# Side-chain edits in a minibinder against an NTR domain-containing protein

The target was an NTR domain-containing protein from the fish group Percomorphaceae, and the sequence used may represent a single domain of it. The binding site spanned several strands and their adjoining loops.

Target sequence: MFFSNIAVNGIVHDIDVLRRGIRLITLMVSSDGFYKMSRLYVTPDSFFFKVRLLVLDTYKCSKPCPDIKLGTRYIIMGQIYHRRRHLPSDLLNLLGGKLKPGDGILRSNSYVKRYNKRRHQKALEATRSRCR

Starting sequence of the 81-residue minibinder: SIYDIIRMMSKKDREEAREIVLSKVKAGKSSAQIMDAVGTSISRALGMDKQEIEEAFVNFLIAVKRGEASIDDVLKVLGEN

A model of the two together, with the target as the first chain:
């Protein structure tokens, strides 16, 4: 049972390569782009919400690592970063405070797919039937 | 593109949006803040889904960040005959 703590669709606005295999991406997400309403305190008077995601690529993936491109819309499911203690200290130093509690973490097994209506519908059905 | 979407708007709707943009430029608003207002105008005028507009907007903002576009480009298209 793969159950993600964050499930969104949005458009990649920024990609910051911190190190080989470690990227920090900024996703622009409208209020309609959250499949799980777990991020409840984002209430700006803006057209977009910024969702920060730490991407931890796996070296020598048995399948293609996620291809994430600027300006492209993706459906993404990942884990919520809760506390500093949940990440190694060398990674926290590299981040320099750029990742905050409530931001996301993507790993090699995280769902990352280009947006289309079929995938969007599947994501809606999956989150509705599993989340209460 | 954002420019193609703007060109789909009626002249009346483009003139209204242009006045809003000019007011926000005068007020010193950022490109993102200004495009937020443009997005509202487009969505109302065209009845487009937010998702359809959003990709064009983010790509424009990326271009602005790179110095390849500006709000002046948007104003020019809003003011076309």
């Amino acid at each position: 049972m793969f159950f993600s703590n964050i499930a969104v669709n949005g458009i990649v606005h920024d990609i910051d390569v911190l190190r080989r295999g470690i990227r920090l991406i900024t996703l622009m997400v409208s209020s309609d782009g959250f499949y799980k309403m777990s991020r409840l305190y984002v209430t700006p008077d803006s057209f977009f919400f910024k969702v920060r995601l730490l991407v931890l690529d796996t070296y020598k993936c048995s399948k293609p690592c996620p291809d994430i491109k600027l300006g492209t819309r993706y459906i993404i499911m990942g884990q919520i970063y809760h506390r500093r203690r949940h990440l190694p200290s060398d990674l926290l130093n590299l981040l320099g405070g750029k990742l905050k509690p409530g931001d996301g973490i993507l790993r090699s097994n995280s769902y990352v797919k280009r947006y289309n209506k079929r995938r969007h519908q599947k994501a809606l059905e999956a989150t509705r039937s599993r989340c209460r | 593109s954002i420019y193609d979407i703007i060109r789909m708007m009626s002249k009346k709707d483009r003139e209204e949006a242009r006045e809003i943009v000019l007011s926000k430029v005068k007020a010193g608003k950022s490109s993102a803040q200004i495009m937020d207002a443009v997005g509202t105008s487009i969505s109302r005028a065209l009845g487009m889904d937010k998702q359809e507009i959003e990709e064009a907007f983010v790509n424009f903002l990326i271009a602005v960040k790179r110095g390849e576009a500006s709000i002046d480009d948007v104003l020019k298209v809003l003011g076309e005959n």

On the target, the strands presented hydrophobic Ile11, Met28 and Phe48 alongside polar His13, Asp14 and Arg73, while the loops supplied Ser46, Phe47 and Leu70. The binder met this surface with helices 3 and 4.

All structures and outcomes described here were computed rather than measured, and real binding may differ. Each mutant was compared with the template, meaning the best design up to that point.

## 1. Isoleucine 62 to serine

Editing isoleucine 62 to serine yielded a binder predicted to grip the target less firmly than the template. Ile62, on binder helix 4, had rested against target Leu70. The mutant could not be placed on the target with confidence, so its contacts were unknown. A small, polar serine probably made a poor partner for the leucine, and Ile62 was retained.

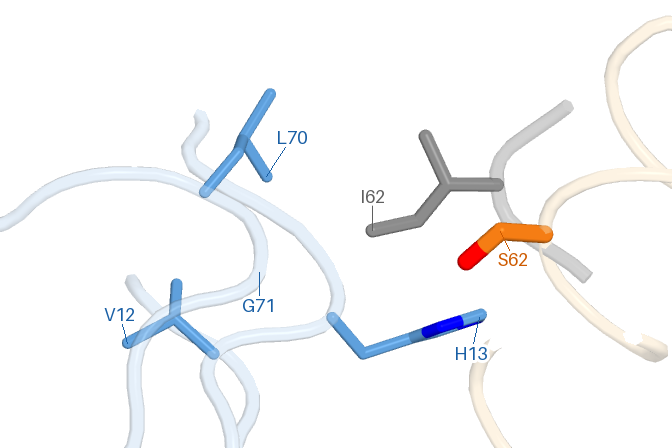
Isoleucine 62 to serine, with the old side chain in gray, the new one in orange, and target Val12, His13, Leu70 and Gly71 in blue. Each close-up shows one of several predicted models, with close polar atoms joined by dashes; the text follows the consensus of the predictions, so the two can differ.

## 2. Arginine 66 to isoleucine

The arginine 66 to isoleucine mutant showed poorer predicted binding. Arg66, further along binder helix 4, had only grazed target Leu70, and the mutant gave no reliable model of the complex. Although isoleucine might seem a natural match for leucine, the edit was dropped, and so slight an original contact did not explain the decline.

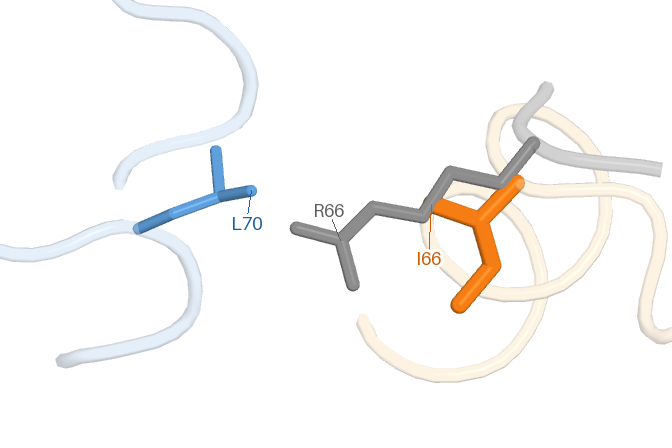
Arginine 66 to isoleucine, shown with target Leu70.

## 3. Glutamate 55 to proline

The binder was changed from glutamate 55 to proline, with no net effect on modelled binding. Both residues lay against target Ile11 from helix 4. Elsewhere, binder Lys50 gained contact with target Ser30, and binder Phe57 with target Met28. Proline usually strains a helix, so these gains may have offset a cost to the backbone. The template stayed as it was.

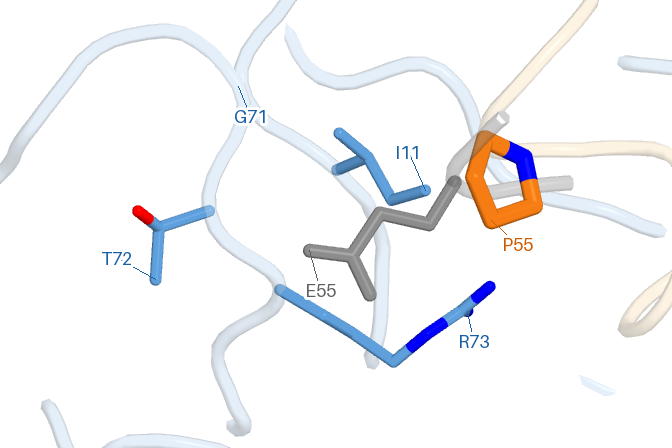
Glutamate 55 to proline, shown with target Ile11, Gly71, Thr72 and Arg73.

## 4. Glutamate 54 to leucine

Changing glutamate 54 to leucine gave a binder expected to hold the target more firmly than the template. Glu54, on binder helix 4, had touched target Ile11 and Phe48 and formed a salt bridge with target Arg73. Leucine kept the hydrophobic contacts and also reached target Met28. The salt bridge was lost, as was a hydrogen bond from binder Gln51 to target Tyr115.

Burying a carboxylate among nonpolar groups is costly, which suggests that leucine suited this patch well enough to outweigh those losses. The edit was carried forward.

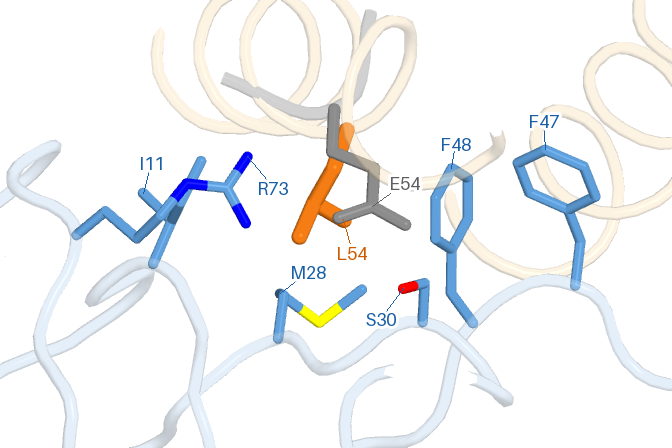
Glutamate 54 to leucine, shown with target Ile11, Met28, Phe48 and Arg73.

## 5. Aspartate 36 to lysine

The aspartate 36 to lysine mutant showed weaker computed binding. From binder helix 3, Asp36 had contacted target Ser46 and Phe47 and hydrogen-bonded to the backbone of target Phe47 and Phe48. Lysine engaged only Phe48, through packing and a backbone hydrogen bond. Its length or positive charge may have fitted poorly beside this loop, and the template kept Asp36.

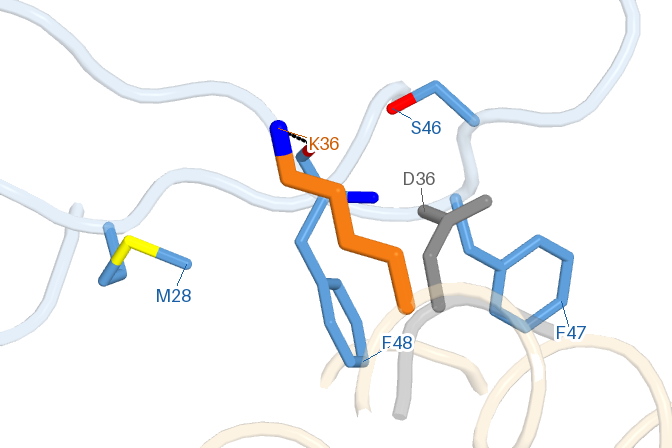
Aspartate 36 to lysine, shown with target Met28, Ser46, Phe47 and Phe48.

## 6. Glutamate 55 to glutamine

The binder was edited from glutamate 55 to glutamine, and predicted binding improved. Glutamine preserved the contact between helix 4 and target Ile11 and added a hydrogen bond to the backbone of target Gly71. Unlike glutamate or proline, it has a side chain that can donate a hydrogen bond to a backbone carbonyl, which plausibly accounted for the gain. Gln55 joined Leu54 in the template.

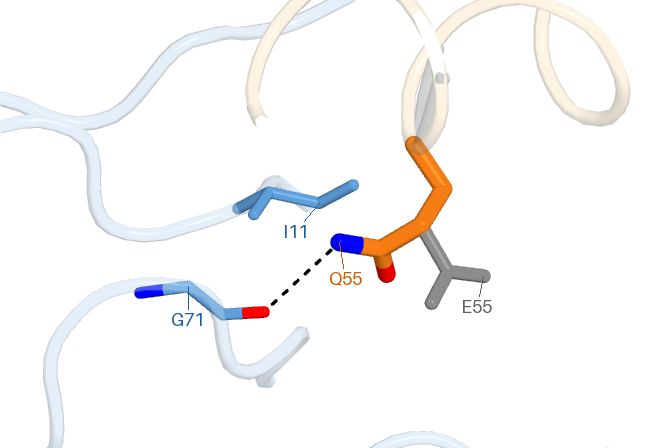
Glutamate 55 to glutamine, shown with target Ile11 and Gly71.

## 7. Valine 58 to leucine

Editing valine 58 to leucine produced a binder predicted to grip the target far less firmly than the template. Val58, on binder helix 4, had nestled against target Ile11, His13 and Met28. No dependable binding arrangement emerged for the mutant. Leucine is also hydrophobic, but it is longer and branches further from the backbone, so a mismatch in shape was the likely cause. Val58 was retained.

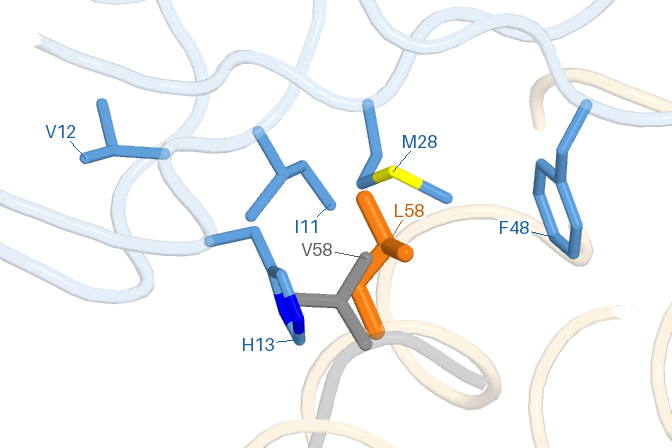
Valine 58 to leucine, shown with target Ile11, His13, Met28 and Phe48.

## 8. Phenylalanine 57 to isoleucine

The phenylalanine 57 to isoleucine mutant showed much better modelled binding. Phe57, on binder helix 4, had leaned on target Phe48, whereas isoleucine met target Phe47 in the adjoining loop. The smaller side chain may have let the two surfaces settle together more easily, although the change of partner alone did not explain so large a gain. The edit was carried forward with Leu54 and Gln55.

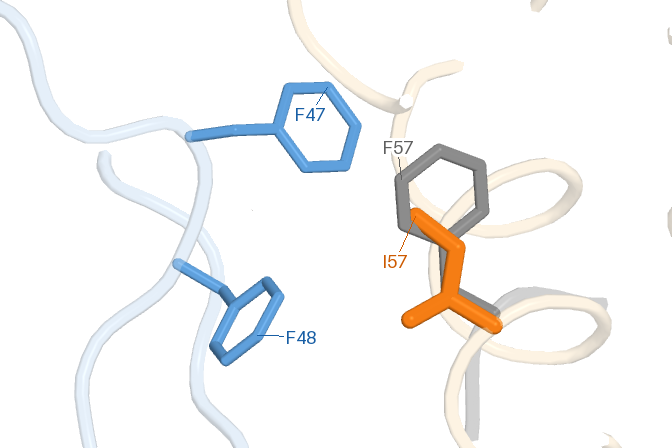
Phenylalanine 57 to isoleucine, shown with target Phe47 and Phe48.

## 9. Aspartate 36 to alanine

The binder was changed from aspartate 36 to alanine, and computed binding stayed about level. In this template, binder Asp36 had touched target Ser46, Phe47 and Phe48 and hydrogen-bonded to the backbone of both phenylalanines. Alanine kept only the packing against Phe48.

The hydrogen bonds therefore seemed dispensable here. The earlier lysine result more likely reflected bulk or charge than lost bonds, though it came from a different template. Asp36 remained in place.

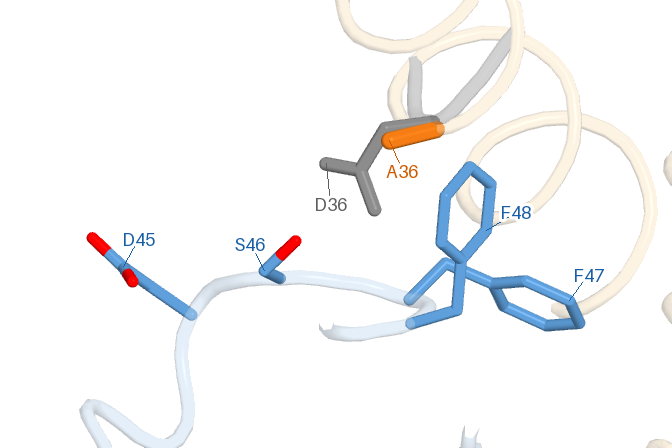
Aspartate 36 to alanine, shown with target Asp45, Ser46, Phe47 and Phe48.

## 10. Glycine 39 to leucine

Changing glycine 39 to leucine yielded a binder expected to hold the target much more loosely than the template. Gly39, on binder helix 3, had made only glancing contact with target Phe47. Leucine reached target Phe48, while binder Thr40 gained packing against target Phe47 and binder Lys65 against target Asp14.

However, binder Ile53 and Ile57 both lost contact with target Phe47. Glycine probably left room for that ring to sit against helix 4, and a large side chain disturbed the fit. The edit was dropped.

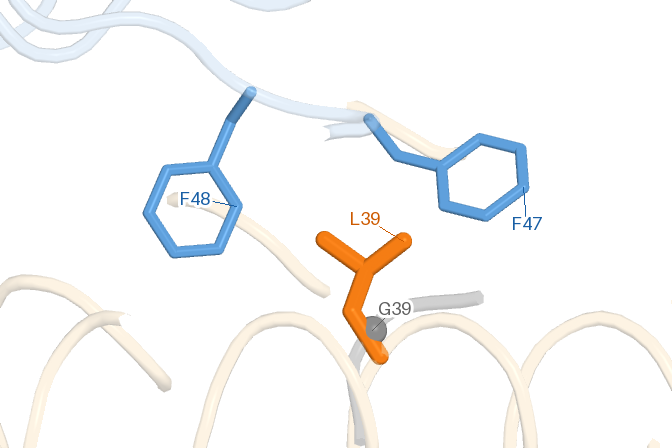
Glycine 39 to leucine, shown with target Phe47 and Phe48.

## 11. Alanine 32 to methionine

The alanine 32 to methionine mutant showed essentially unchanged predicted binding. Ala32, on binder helix 3, had only brushed target Phe48 and target Lys50. Methionine packed against both and extended to target Met28. The cost of ordering a flexible side chain may have cancelled the benefit of the added contact, and the template kept Ala32.

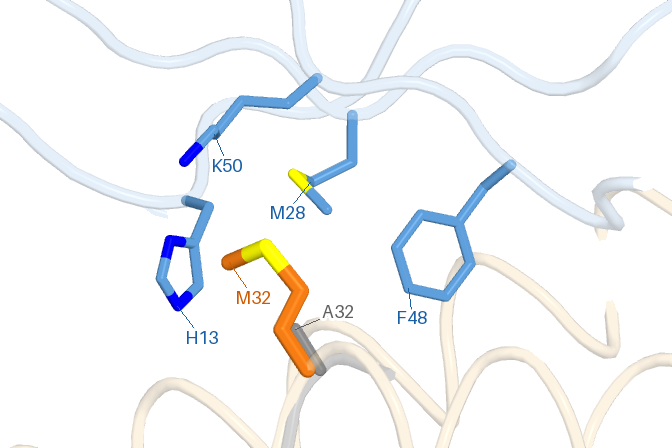
Alanine 32 to methionine, shown with target His13, Met28, Phe48 and Lys50.

## 12. Lysine 50 to leucine

The binder was edited from lysine 50 to leucine, with no net effect on computed binding. Binder Lys50, on helix 4, had hydrogen-bonded to target Ser31 and lain against target Phe47. Leucine gave up the bond but kept the packing, and binder Leu54 also came into contact with Phe47. This appeared to be an even trade of polar for nonpolar contact, and the edit was not adopted.

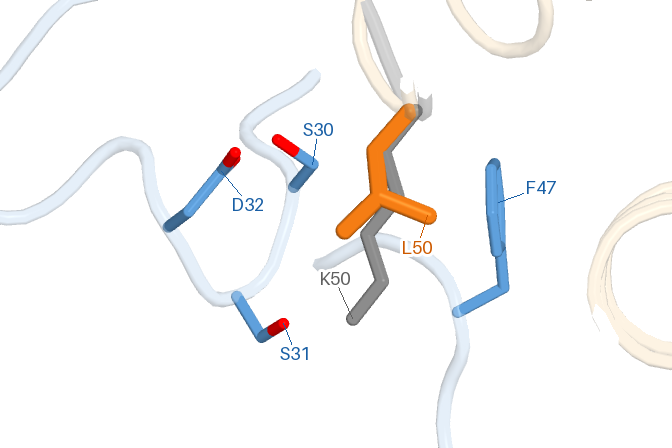
Binder lysine 50 to leucine, shown with target Ser30, Ser31, Asp32 and Phe47.

## 13. Valine 58 to leucine in the Ile57 template

Editing valine 58 to leucine, now alongside Ile57, gave a binder predicted to grip the target far less firmly than the template. Leucine touched target Ile11 but lacked valine's contacts with target His13 and Met28. Binder Gln51 lost its hydrogen bonds to target Asp32 and Arg73, and binder Asp36 parted from target Ser46.

A new salt bridge between binder Asp49 and target Arg73 did not compensate. Changes across both helices suggested that the longer side chain had shifted the binder on the site. Val58 was again retained.

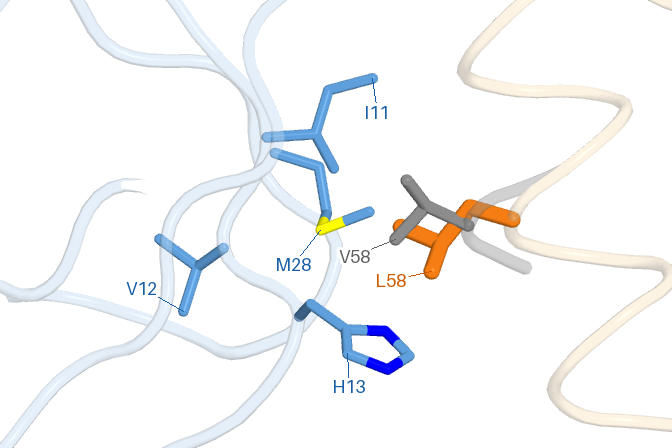
Valine 58 to leucine, shown with target Ile11, Val12, His13 and Met28.

## 14. Glycine 39 to methionine

The glycine 39 to methionine mutant showed much poorer modelled binding. Where glycine had scarcely met target Phe47, methionine pressed against both Phe47 and Phe48. As with leucine at this position, binder Ile53 and Ile57 lost their hold on Phe47. The same pattern from a branched and an unbranched side chain pointed to bulk as the problem, and Gly39 stayed.

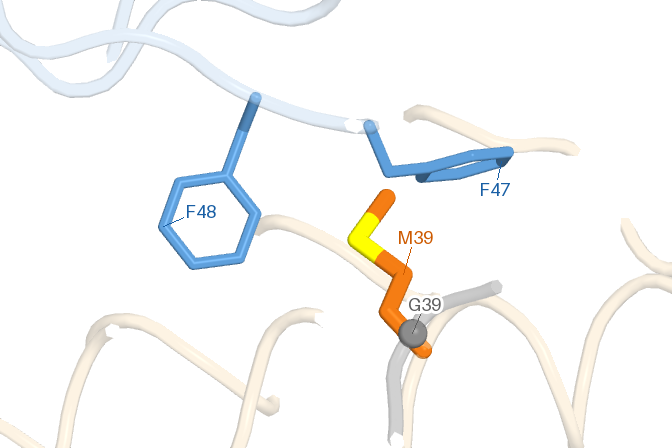
Glycine 39 to methionine, shown with target Phe47 and Phe48.

## 15. Arginine 66 to lysine

The binder was changed from arginine 66 to lysine, and predicted binding was about the same. Arginine's faint contact with target Leu70 disappeared, and lysine found no consistent partner on the target. Taken with the isoleucine mutant, this suggested that a polar or positively charged residue mattered more here than direct contact. The template kept Arg66.

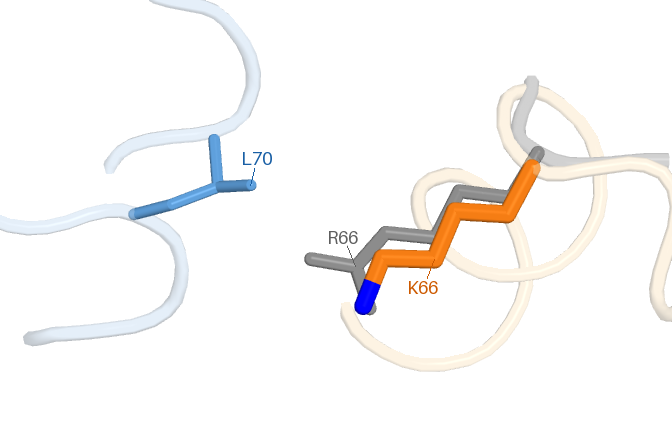
Arginine 66 to lysine, shown with target Leu70.

## 16. Threonine 40 to leucine

Changing threonine 40 to leucine yielded a binder expected to grip the target about as firmly as the template. Thr40, on binder helix 3, had lightly touched target Asp45 and Phe47. Leucine lay along target Asp45, Ser46 and Phe47, and binder Leu54 gained contact with Phe47. This partly polar loop may have offered little reward for more hydrophobic surface, and the edit was not adopted.

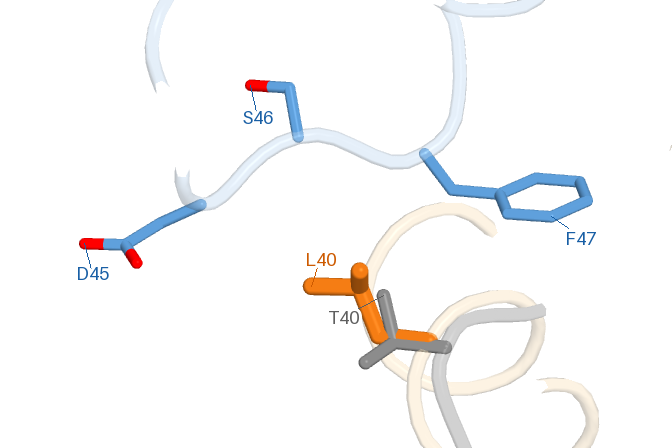
Threonine 40 to leucine, shown with target Asp45, Ser46 and Phe47.

## Final design

The best design combined glutamate 54 to leucine, glutamate 55 to glutamine and phenylalanine 57 to isoleucine, all on helix 4. Its predicted binding was far better than that of the starting design.

Final sequence: SIYDIIRMMSKKDREEAREIVLSKVKAGKSSAQIMDAVGTSISRALGMDKQEILQAIVNFLIAVKRGEASIDDVLKVLGEN

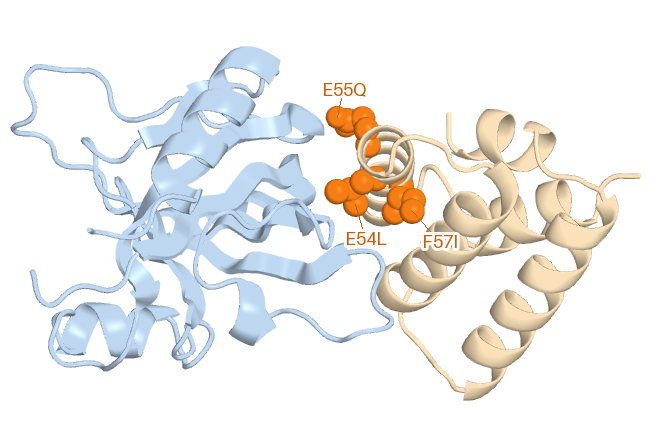
The final complex, with the target in pale blue, the binder in pale orange, and side chains that differ from the start as orange spheres.

## What the predictions favored

The predictions favored closely fitting aliphatic side chains on binder helix 4: leucine at 54 against target Ile11, Met28 and Phe48, isoleucine at 57 against target Phe47, valine at 58 against target Ile11, His13 and Met28, and isoleucine at 62 against target Leu70. On helix 3, they favored glycine at 39, apparently to leave space for target Phe47.

Around this core, they favored a hydrogen-bond donor at binder position 55 for the backbone of target Gly71, a short side chain at 36, and arginine or lysine at 66. In the final model, binder Gln51 also hydrogen-bonded to target Ser30, Asp32 and Arg73, and binder Lys65 paired with target Asp14, although neither position was varied. Larger or more hydrophobic residues at binder positions 32, 40 and 50 brought no clear benefit.

The predictions argued against serine at binder position 62, lysine at 36 and isoleucine at 66, and preferred hydrophobic packing to a salt bridge at 54. Above all, they disfavored excess bulk in the core: leucine or methionine at 39, phenylalanine at 57 and leucine at 58.